# Mutating a nanobody against the arsenate reductase ArsC

The target is bacterial ArsC: MLVICTHNAARSQMAEALLRWMAGETFEVYSAGTEPKAVHPLTIRVLEEMGIPTEGLRSKGVDEFLGQSFDFVITVCDQAKERCPVFPGGEQIHWSFPDPSAVQGSEEEQLEFFRRVRDMIAQRLRLWLSVTLREQRRGSVP

The starting nanobody, numbered sequentially rather than by an antibody scheme: QVQLVESGGGLVQAGGSLRLSCAASGSISDFFGMGWYRQAPGKQRELVAAILFSGYINYADSVKGRFTLSRDNAKNTVYLQMNSLKPEDTAVYYCNVKTFGSYWGQGTQVTVSS

Predicted starting complex, target first:
Amino acid sequence: MLVICTHNAARSQMAEALLRWMAGETFEVYSAGTEPKAVHPLTIRVLEEMGIPTEGLRSKGVDEFLGQSFDFVITVCDQAKERCPVFPGGEQIHWSFPDPSAVQGSEEEQLEFFRRVRDMIAQRLRLWLSVTLREQRRGSVP
Amino acid sequence: QVQLVESGGGLVQAGGSLRLSCAASGSISDFFGMGWYRQAPGKQRELVAAILFSGYINYADSVKGRFTLSRDNAKNTVYLQMNSLKPEDTAVYYCNVKTFGSYWGQGTQVTVSS
């Protein structure tokens, strides 16, 4: 599955790391951005606070995945939905999450927003995976 | 609003066994992971074993075949059975529940003497 945001610096990286931890035995998980930038340091920090592995997280452009098929393509911000290239096959899903880097304030206020967005993403993923993993097990039974 | 109570740590000779337990207070029906991490002095905290909401159990490679994670849903409790303990297993062991946020126990010391 492929998770897409604008910069691939926060929300889509959080989703990649959380999905890989929750369901990496079932899915290959990637993330990309329509305008990639470096992974935000607070993205790494809030994942590590939760005990989620961050090794190998890097910001990537959607160009690296053009011409590939995915069972699921998930856009996690409204700008990415508008600018996302068409990927063949599979299901396209859109979930809108707040941009944690848009919050102005102290470093502690920014960190708290990154934690909040991480938790929103984790909750959505858990609910979605509860149904999706059940369907995958049924689909694999002869 | 989840509180975790760990028990079962202590001092044991190499080759021995210990059983850790962690009881969660409050509702964890919406958890997506729970289990154990450990941290040795001067090292980063690392996963030992976690059970996912799907029922899959993820073990660190260093403990596979020696440690067994189990869960008693009725008591909101996880257990870590640690067999064939090595001095390298010496660390503070932390219970962890991932739900809304991440909740950590206070830690229990495990010391394996050679």
């Amino acid at each position: 599955m492929l998770v897409i945001c604008t910069h691939n610096a926060a929300r889509s990286q959080m989703a990649e790391a959380l999905l890989r931890w929750m369901a990496g035995e079932t899915f290959e998980v990637y993330s990309a951005g329509t305008e990639p930038k470096a992974v935000h340091p607070l993205t790494i920090r809030v994942l590590e606070e939760m005990g989620i592995p961050t090794e190998g997280l890097r910001s990537k452009g959607v160009d690296e995945f053009l011409g590939q098929s995915f069972d699921f393509v998930i856009t996690v911000c409204d700008q990415a939905k508008e600018r996302c290239p068409v990927f063949p096959g599979g299901e396209q899903i859109h979930w809108s999450f707040p941009d944690p880097s848009a919050v102005q304030g102290s470093e502690e206020e920014q960190l708290e927003f990154f934690r909040r967005v991480r938790d929103m993403i984790a909750q959505r993923l858990r609910l979605w995976l509860s149904v999706t993993l059940r369907e995958q097990r049924r689909g694999s039974v002869p | 609003q989840v509180q975790l109570v760990e028990s079962g740590g202590g001092l044991v000779q190499a080759g021995g066994s210990l059983r850790l337990s962690c009881a969660a207070s409050g509702s964890i029906s919406d958890f997506f992971g729970m289990g154990w991490y450990r941290q040795a002095p001067g090292k980063q905290r690392e996963l030992v074993a976690a059970i996912l909401f799907s029922g899959y159990i993820n073990y660190a490679d260093s403990v596979k075949g020696r440690f067994t994670l189990s869960r008693d849903n009725a008591k909101n409790t996880v257990y870590l059975q640690m067999n064939s303990l090595k001095p390298e297993d010496t660390a503070v062991y932390y219970c962890n529940v991932k739900t809304f946020g991440s909740y950590w126990g206070q830690g229990t010391q495990v010391t394996v003497s050679s």

All structures and binding effects described here are computed predictions; none has been measured.

## Round 1

Q: Binder Phe31 in CDR1 makes a backbone hydrogen bond to target Arg126, and Phe100 in CDR3 rests against target Gln123. Is a variant with p.Phe31Tyr and p.Phe100Tyr expected to bind worse than the starting design?

A: Yes, it is predicted to bind far worse, so the start remains the incumbent, our best design so far. Both tyrosines keep the old contacts, while binder Ser29 loses its backbone hydrogen bond to Arg126. That hardly explains so large a drop.

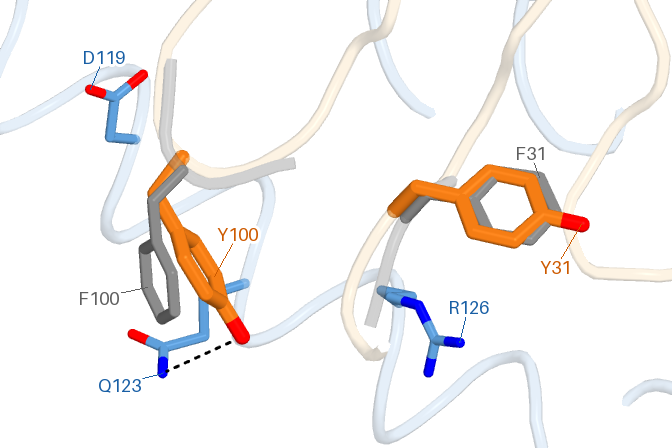
The mutations p.Phe31Tyr and p.Phe100Tyr, with old side chains in gray, new ones in orange, and target Asp119, Gln123 and Arg126 in blue. Here and below, any dashes link polar atoms that lie close in one sampled model; the text follows the consensus of the predictions, so the two can differ.

## Round 2

Q: In CDR2, binder Leu52 touches target Trp21 and Met22, and Phe53 touches target Arg126, Leu129 and Ser130. In CDR3, Lys98 lies against target Trp21, Met50 and Ile52 and hydrogen-bonds to the Met50 backbone. Would I regret ordering p.Leu52Tyr, p.Phe53Ile and p.Lys98Asn together?

A: Probably; predicted binding gets much worse. No reliable bound arrangement emerges. Asparagine may be too short to replace lysine, but the CDR2 mutations could matter as much.

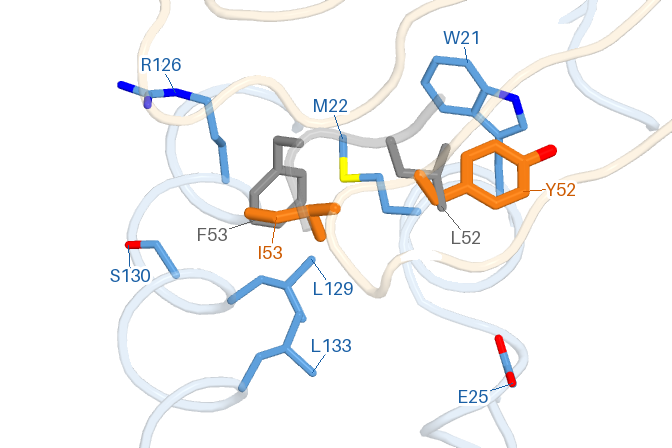
The mutations p.Leu52Tyr and p.Phe53Ile beside target Trp21, Met22, Arg126 and Leu129.

## Round 3

Q: Binder Ser29 makes a backbone hydrogen bond to target Arg126, Phe32 nestles among target Trp21, Met22, Met50, Ala122 and Arg126, and Lys98 bonds to target Met50. Does a variant with p.Ser29Pro, p.Phe32Glu and p.Lys98Tyr retain, exceed or fall short of the incumbent's predicted binding?

A: It is predicted to fall far short. Its contacts are uncertain, though burying a charged glutamate in a largely hydrophobic pocket is one plausible cost.

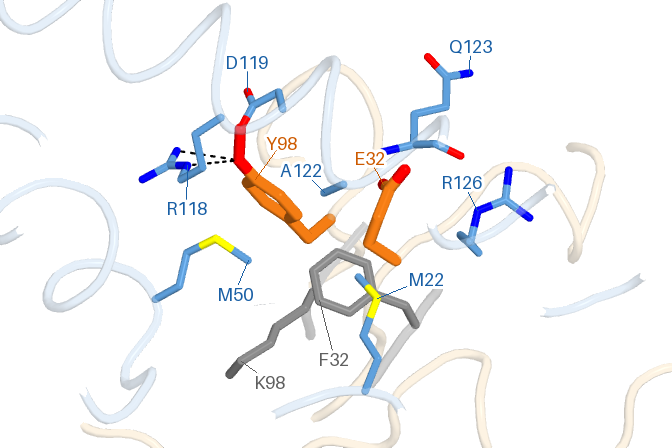
The mutations p.Phe32Glu and p.Lys98Tyr near target Met22, Met50, Ala122 and Arg126.

## Round 4

Q: In CDR2, binder Ser54 grazes target Leu133 and Arg137, and Tyr56 leans on target Glu25. Binder Phe100 meets target Gln123. Do p.Ser54Asp, p.Tyr56Asn and p.Phe100Tyr reduce computed binding?

A: No, they increase predicted binding, and all three enter the new incumbent. Asp54 just brushes Leu133, Asn56 has no lasting contact, and Tyr100 stays on Gln123. Binder Arg45 gains a hydrogen bond to the backbone of target Glu48. A negative charge near Arg137 may help, but no mutation can be credited alone.

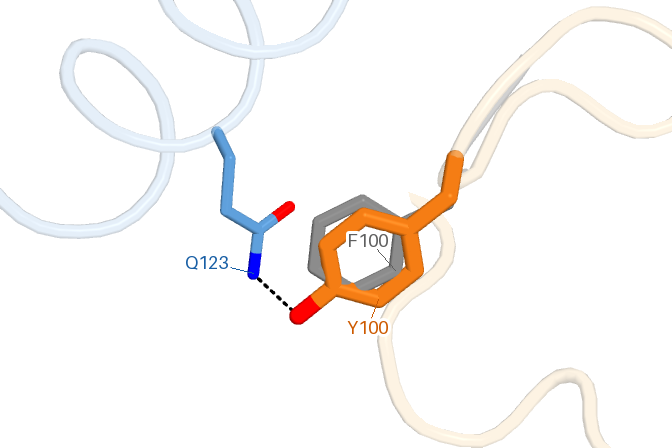
The mutation p.Phe100Tyr beside target Gln123.

## Round 5

Q: Binder Phe53 now covers target Met22, Arg126, Leu129, Ser130 and Leu133, while Lys98 still bonds to target Met50. Could p.Phe53Tyr with p.Lys98Thr weaken the modelled interaction?

A: Yes, it is expected to weaken greatly, and the round 4 design stays. The variant cannot be placed with confidence. Threonine probably lacks the reach for lysine's hydrogen bond, and tyrosine's hydroxyl may suit the leucine-lined patch poorly.

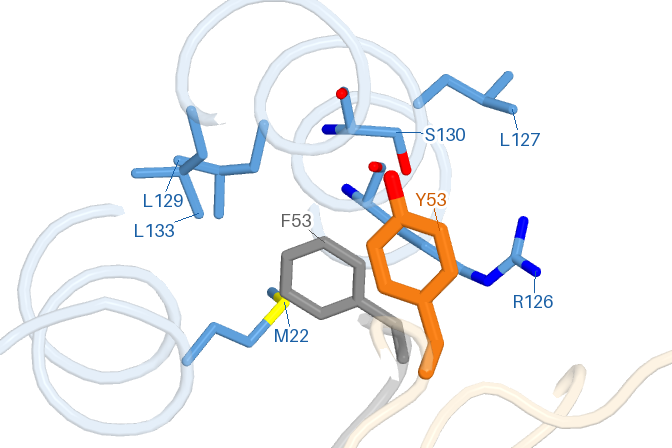
The mutation p.Phe53Tyr, overlaid on the earlier design's pose, with target Met22, Arg126, Leu129 and Leu133.

## Round 6

Q: Binder Asp30 in CDR1 makes a backbone hydrogen bond to target Arg126, and Asn58 in CDR2 skims target Glu25. Would one anticipate a drop in predicted binding with p.Asp30Glu and p.Asn58Gly?

A: Yes, binding is predicted to be much weaker. There is no dependable model of the complex, and the old contacts do not explain why these modest changes cost so much.

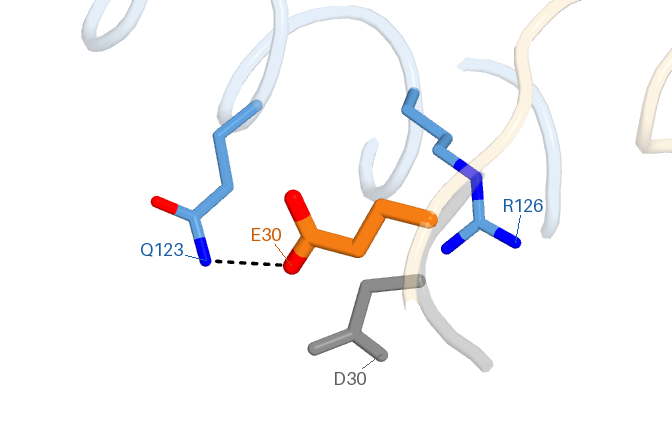
The mutation p.Asp30Glu beside target Gln123 and Arg126.

## Round 7

Q: Binder Gly33 in CDR1 lightly contacts target Trp21, Tyr100 rests on target Gln123, and Gly101 makes a backbone hydrogen bond to target Asp119. Are p.Gly33Lys, p.Tyr100Lys and p.Gly101Arg expected to give a poorer binder than the incumbent?

A: Yes, far poorer by prediction. The bound geometry is unresolved. Long, positively charged side chains may not fit where glycines sat, and position 100 also loses its ring.

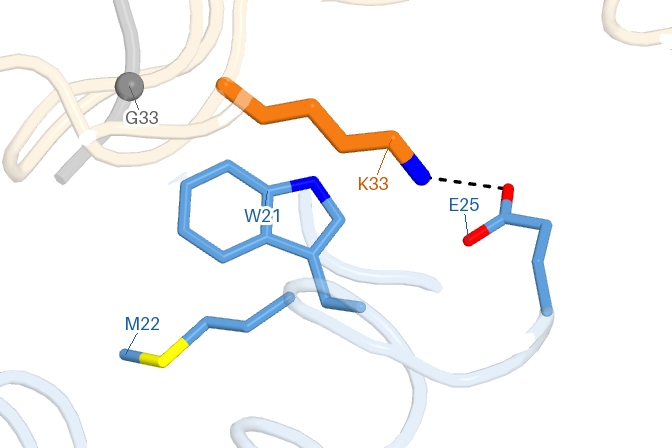
The mutation p.Gly33Lys near target Trp21, Met22 and Glu25.

## Round 8

Q: Binder Lys98 and Ser102, both in CDR3, contact target Met50, the lysine also bonding to its backbone. Is p.Lys98Phe with p.Ser102His an order I'd regret?

A: Probably; computed binding drops sharply. No clear binding mode appears. Phenylalanine offers hydrophobic surface but no side-chain hydrogen bond, and histidine may crowd Met50.

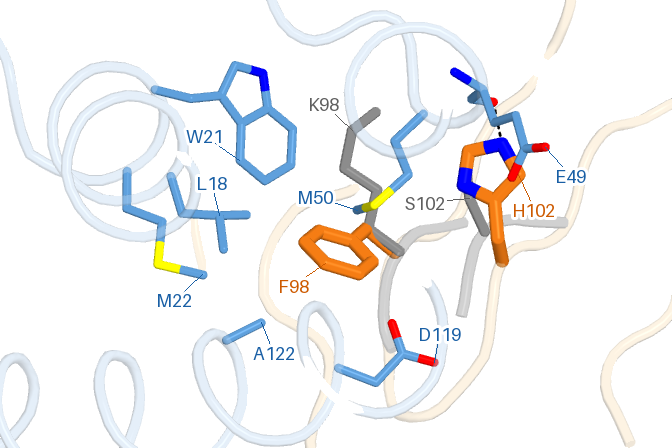
The mutations p.Lys98Phe and p.Ser102His with target Trp21, Glu49, Met50 and Asp119.

## Round 9

Q: Binder Phe32 sits among target Leu18, Trp21, Met22, Met50, Ala122 and Arg126, while Phe53 spans the patch from target Met22 to Leu133. With p.Phe32Ile and p.Phe53Tyr, does modelled binding match, exceed or fall short of the incumbent's?

A: It falls far short in the prediction. Ile32 keeps only Trp21, Met22 and Arg126, Tyr53 loses Ser130 and Leu133, and binder Ala50 comes off Trp21. Isoleucine seems too small for the pocket, although the tyrosine may share the blame.

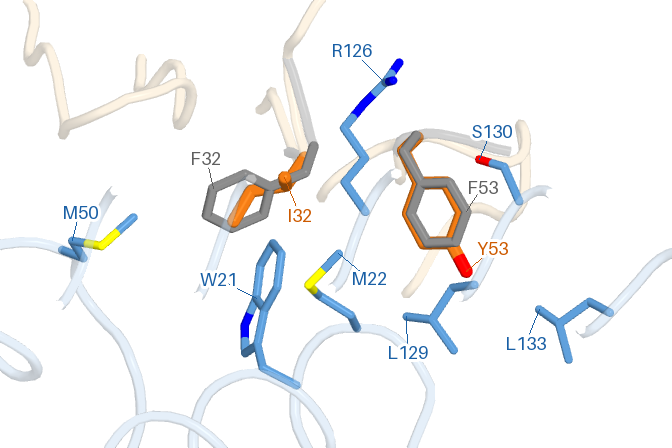
The mutations p.Phe32Ile and p.Phe53Tyr with target Trp21, Met22, Met50, Arg126 and Leu133.

## Round 10

Q: Binder Gly33 only grazes target Trp21, and Thr99 in CDR3 has no persistent target contact. Could p.Gly33Leu and p.Thr99Tyr weaken the predicted interaction?

A: Yes, the modelled interaction is far weaker. The new contacts cannot be read reliably. Added bulk next to binder Phe32 and Lys98 might distort the loops that present them.

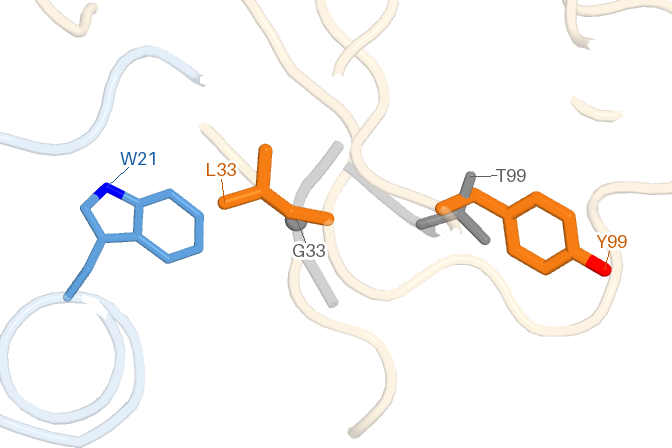
The mutations p.Gly33Leu and p.Thr99Tyr, overlaid on the earlier design's pose, with target Trp21.

## Round 11

Q: Binder Phe53 lies over target Leu129 and Leu133, Asn58 brushes target Glu25, and Lys98 runs along target Trp21, Met50 and Ile52. Would one expect poorer binding from p.Phe53Met, p.Asn58Arg and p.Lys98Val?

A: Yes, much poorer binding is expected. The variant's placement is uncertain. Valine lacks lysine's length and amine, and flexible methionine may be a poor substitute for a flat ring.

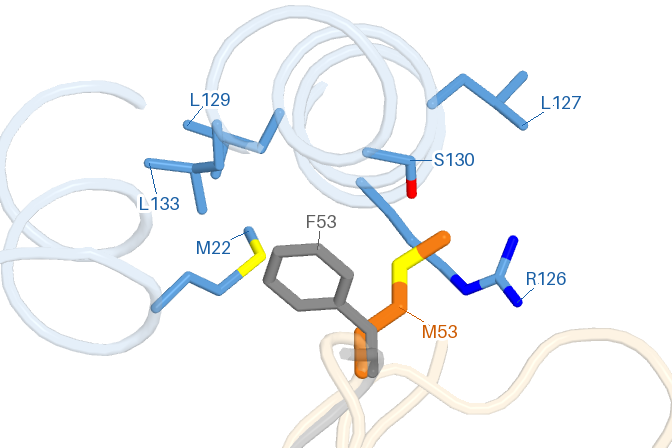
The mutation p.Phe53Met, overlaid on the earlier design's pose, with target Met22, Arg126, Leu129 and Leu133.

## Round 12

Q: Binder Gly101 has a backbone hydrogen bond to target Asp119, and Ser102 touches target Met50. In deciding what to keep, should we expect p.Gly101Arg with p.Ser102Gly to bind worse?

A: Yes, it is computed to be far worse than the incumbent. Arginine could in principle pair with Asp119, but no trustworthy structure supports that. The loop may need glycine's flexibility at 101, serine's contact at 102, or both.

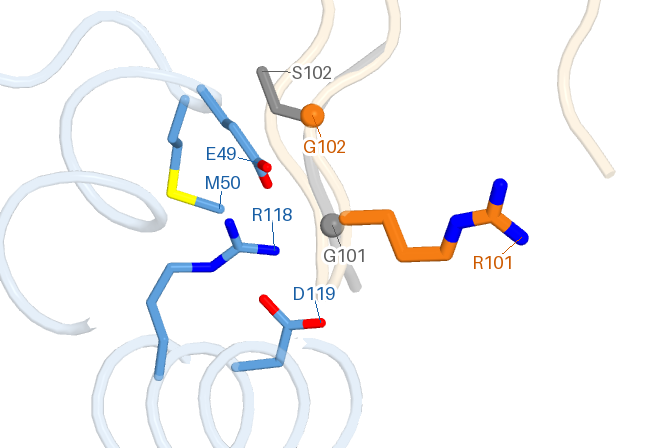
The mutations p.Gly101Arg and p.Ser102Gly, overlaid on the earlier design's pose, with target Glu49, Met50, Arg118 and Asp119.

## Round 13

Q: Binder Ala50 in CDR2 and Lys98 both touch target Trp21, and the lysine bonds to the backbone of target Met50. Would I regret ordering p.Ala50Val with p.Lys98Met?

A: Probably; predicted binding is much worse. The complex is poorly defined. Methionine mimics lysine's long stem without its amine, suggesting that the polar tip matters, though valine could instead be crowding Trp21.

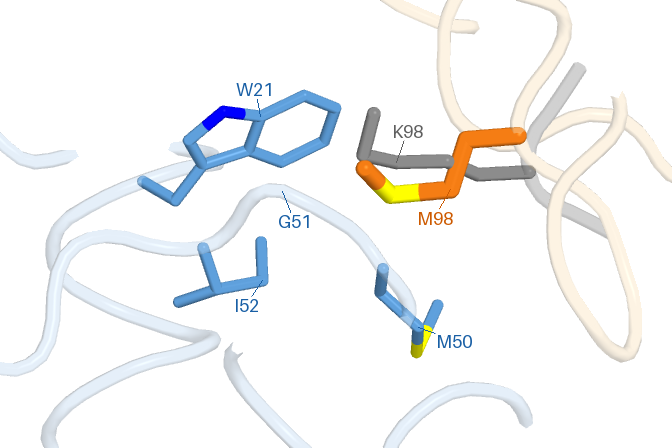
The mutation p.Lys98Met beside target Trp21, Met50, Gly51 and Ile52.

## Round 14

Q: Binder Tyr100 leans on target Gln123, next to the backbone hydrogen bond from binder Gly101 to target Asp119. Does p.Tyr100Thr with p.Gly101Tyr retain, exceed or fall short of the incumbent's computed binding?

A: Modelled binding falls short by a wide margin. No convincing interface emerges. Shifting the ring along by one residue may both uncover Gln123 and strain the loop.

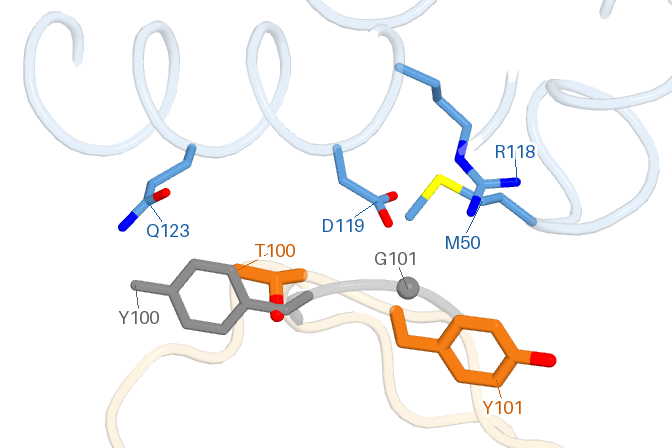
The mutations p.Tyr100Thr and p.Gly101Tyr near target Met50, Arg118, Asp119 and Gln123.

## Round 15

Q: Binder Gly33 skims target Trp21, Met34 in CDR1 makes no stable target contact, and Tyr100 meets target Gln123. Do p.Gly33Leu, p.Met34Thr and p.Tyr100Phe reduce modelled binding?

A: Yes, they greatly reduce predicted binding. The nanobody's position is left in doubt. Since phenylalanine at 100 contacts Gln123 in the starting design, suspicion falls more on CDR1, where leucine adds bulk and threonine may disturb the nanobody's core.

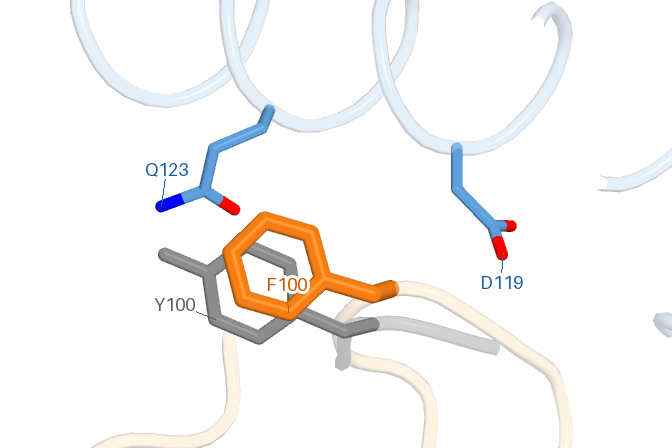
The mutation p.Tyr100Phe, overlaid on the earlier design's pose, with target Asp119 and Gln123.

## Round 16

Q: Binder Phe32 occupies the pocket of target Leu18, Trp21, Met22, Met50, Ala122 and Arg126, and Tyr100 rests on target Gln123. Could p.Phe32Trp and p.Tyr100Trp weaken the computed interaction?

A: Unlikely; they are predicted to strengthen it, and both join the incumbent. Trp32 keeps the pocket contacts and also reaches target Ile52, while Trp100 spreads across target Asp119, Met120 and Gln123. Binder Asp30 gains a salt bridge to Arg126 and binder Trp104 settles against Met50, although binder Phe31 loses its backbone hydrogen bond to Arg126. The larger rings probably bury more surface, but their separate effects are unknown.

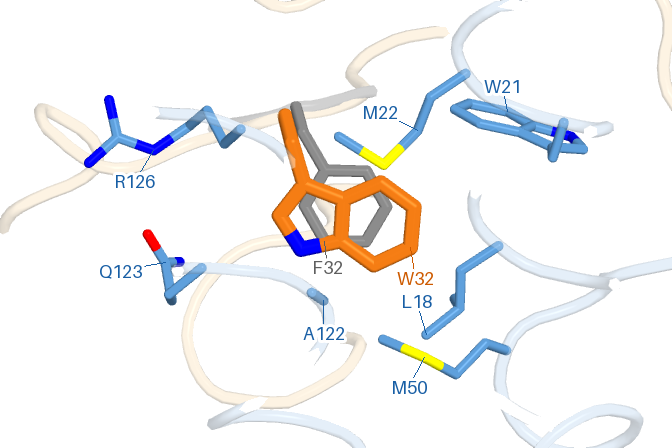
The mutation p.Phe32Trp among target Leu18, Trp21, Met22, Met50, Ala122 and Arg126.

## Round 17

Q: Binder Trp32 fills that pocket, and in this incumbent Asp54 forms a salt bridge with target Arg137. Would one anticipate a loss of predicted binding with p.Trp32Gln and p.Asp54Trp?

A: Yes, computed binding is far weaker. The variant has no well-defined fit. Polar glutamine probably serves the hydrophobic pocket poorly, and tryptophan at 54 cannot preserve the charge pair.

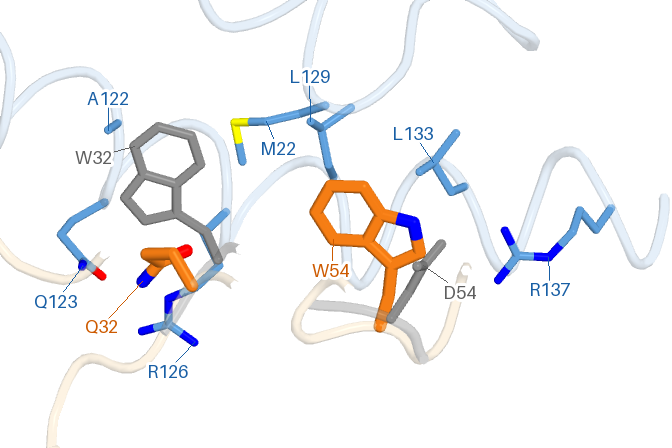
The mutations p.Trp32Gln and p.Asp54Trp, overlaid on the earlier design's pose, with target Met22, Arg126, Leu133 and Arg137.

## Round 18

Q: Binder Trp32 reaches across the pocket to target Ile52, Asp54 pairs with target Arg137, and Ser102 touches target Met50. Is a variant with p.Trp32Phe, p.Asp54Ser and p.Ser102Asn expected to bind worse than the incumbent?

A: Yes, the prediction is far worse, and the incumbent stands. The new contacts are uncertain. Restoring the original residues at 32 and 54 presumably gives up some pocket filling and the salt bridge, and asparagine at 102 may add its own cost.

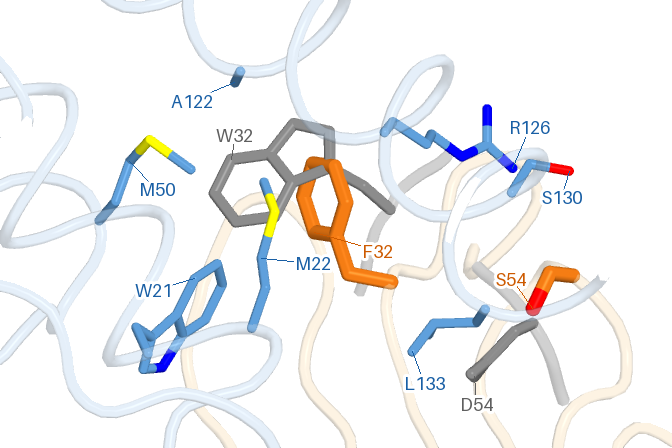
The mutations p.Trp32Phe and p.Asp54Ser with target Trp21, Met22, Met50, Arg126 and Leu133.

## What ArsC wants from a binder

The best design comes from round 16 and is predicted to bind far better than the start. It carries p.Phe32Trp, p.Ser54Asp, p.Tyr56Asn and p.Phe100Trp.

Its sequence is: QVQLVESGGGLVQAGGSLRLSCAASGSISDFWGMGWYRQAPGKQRELVAAILFDGNINYADSVKGRFTLSRDNAKNTVYLQMNSLKPEDTAVYYCNVKTWGSYWGQGTQVTVSS

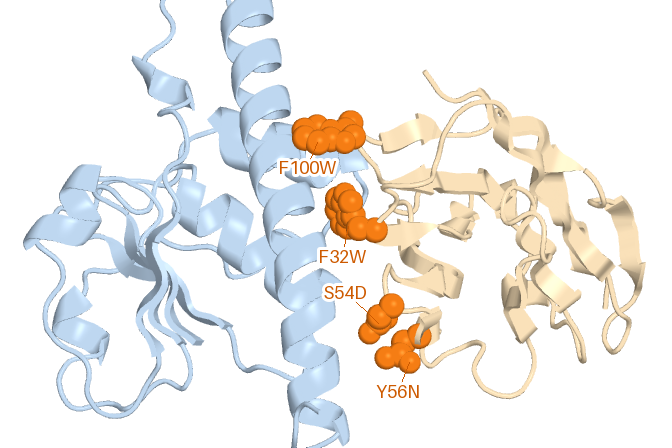
The whole final complex, with the target in pale blue, the binder in pale orange and side chains that differ from the start as orange spheres.

Every variant combines mutations, so preferences at single positions are inferences. The predictions favor large aromatic side chains against the target's helices: binder Trp32 in the pocket around target Trp21, Met22 and Met50, binder Trp100 over target Asp119, Met120 and Gln123, and binder Phe53 on target Leu129 and Leu133.

Around those rings, they favor well-placed polar groups. Binder Asp30 and Asp54 pair with target Arg126 and Arg137, respectively. Binder Lys98 supplies a long stem and a hydrogen bond to the backbone of target Met50, while framework Tyr37 and Trp104 bond to the backbones of target Gly51 and Glu49.

The predictions also favor keeping binder Gly33, Ala50, Gly101 and Ser102 as they are. They argue against a small or polar residue at 32, replacing Phe53 or Lys98, losing the ring at 100, and adding bulk at either glycine.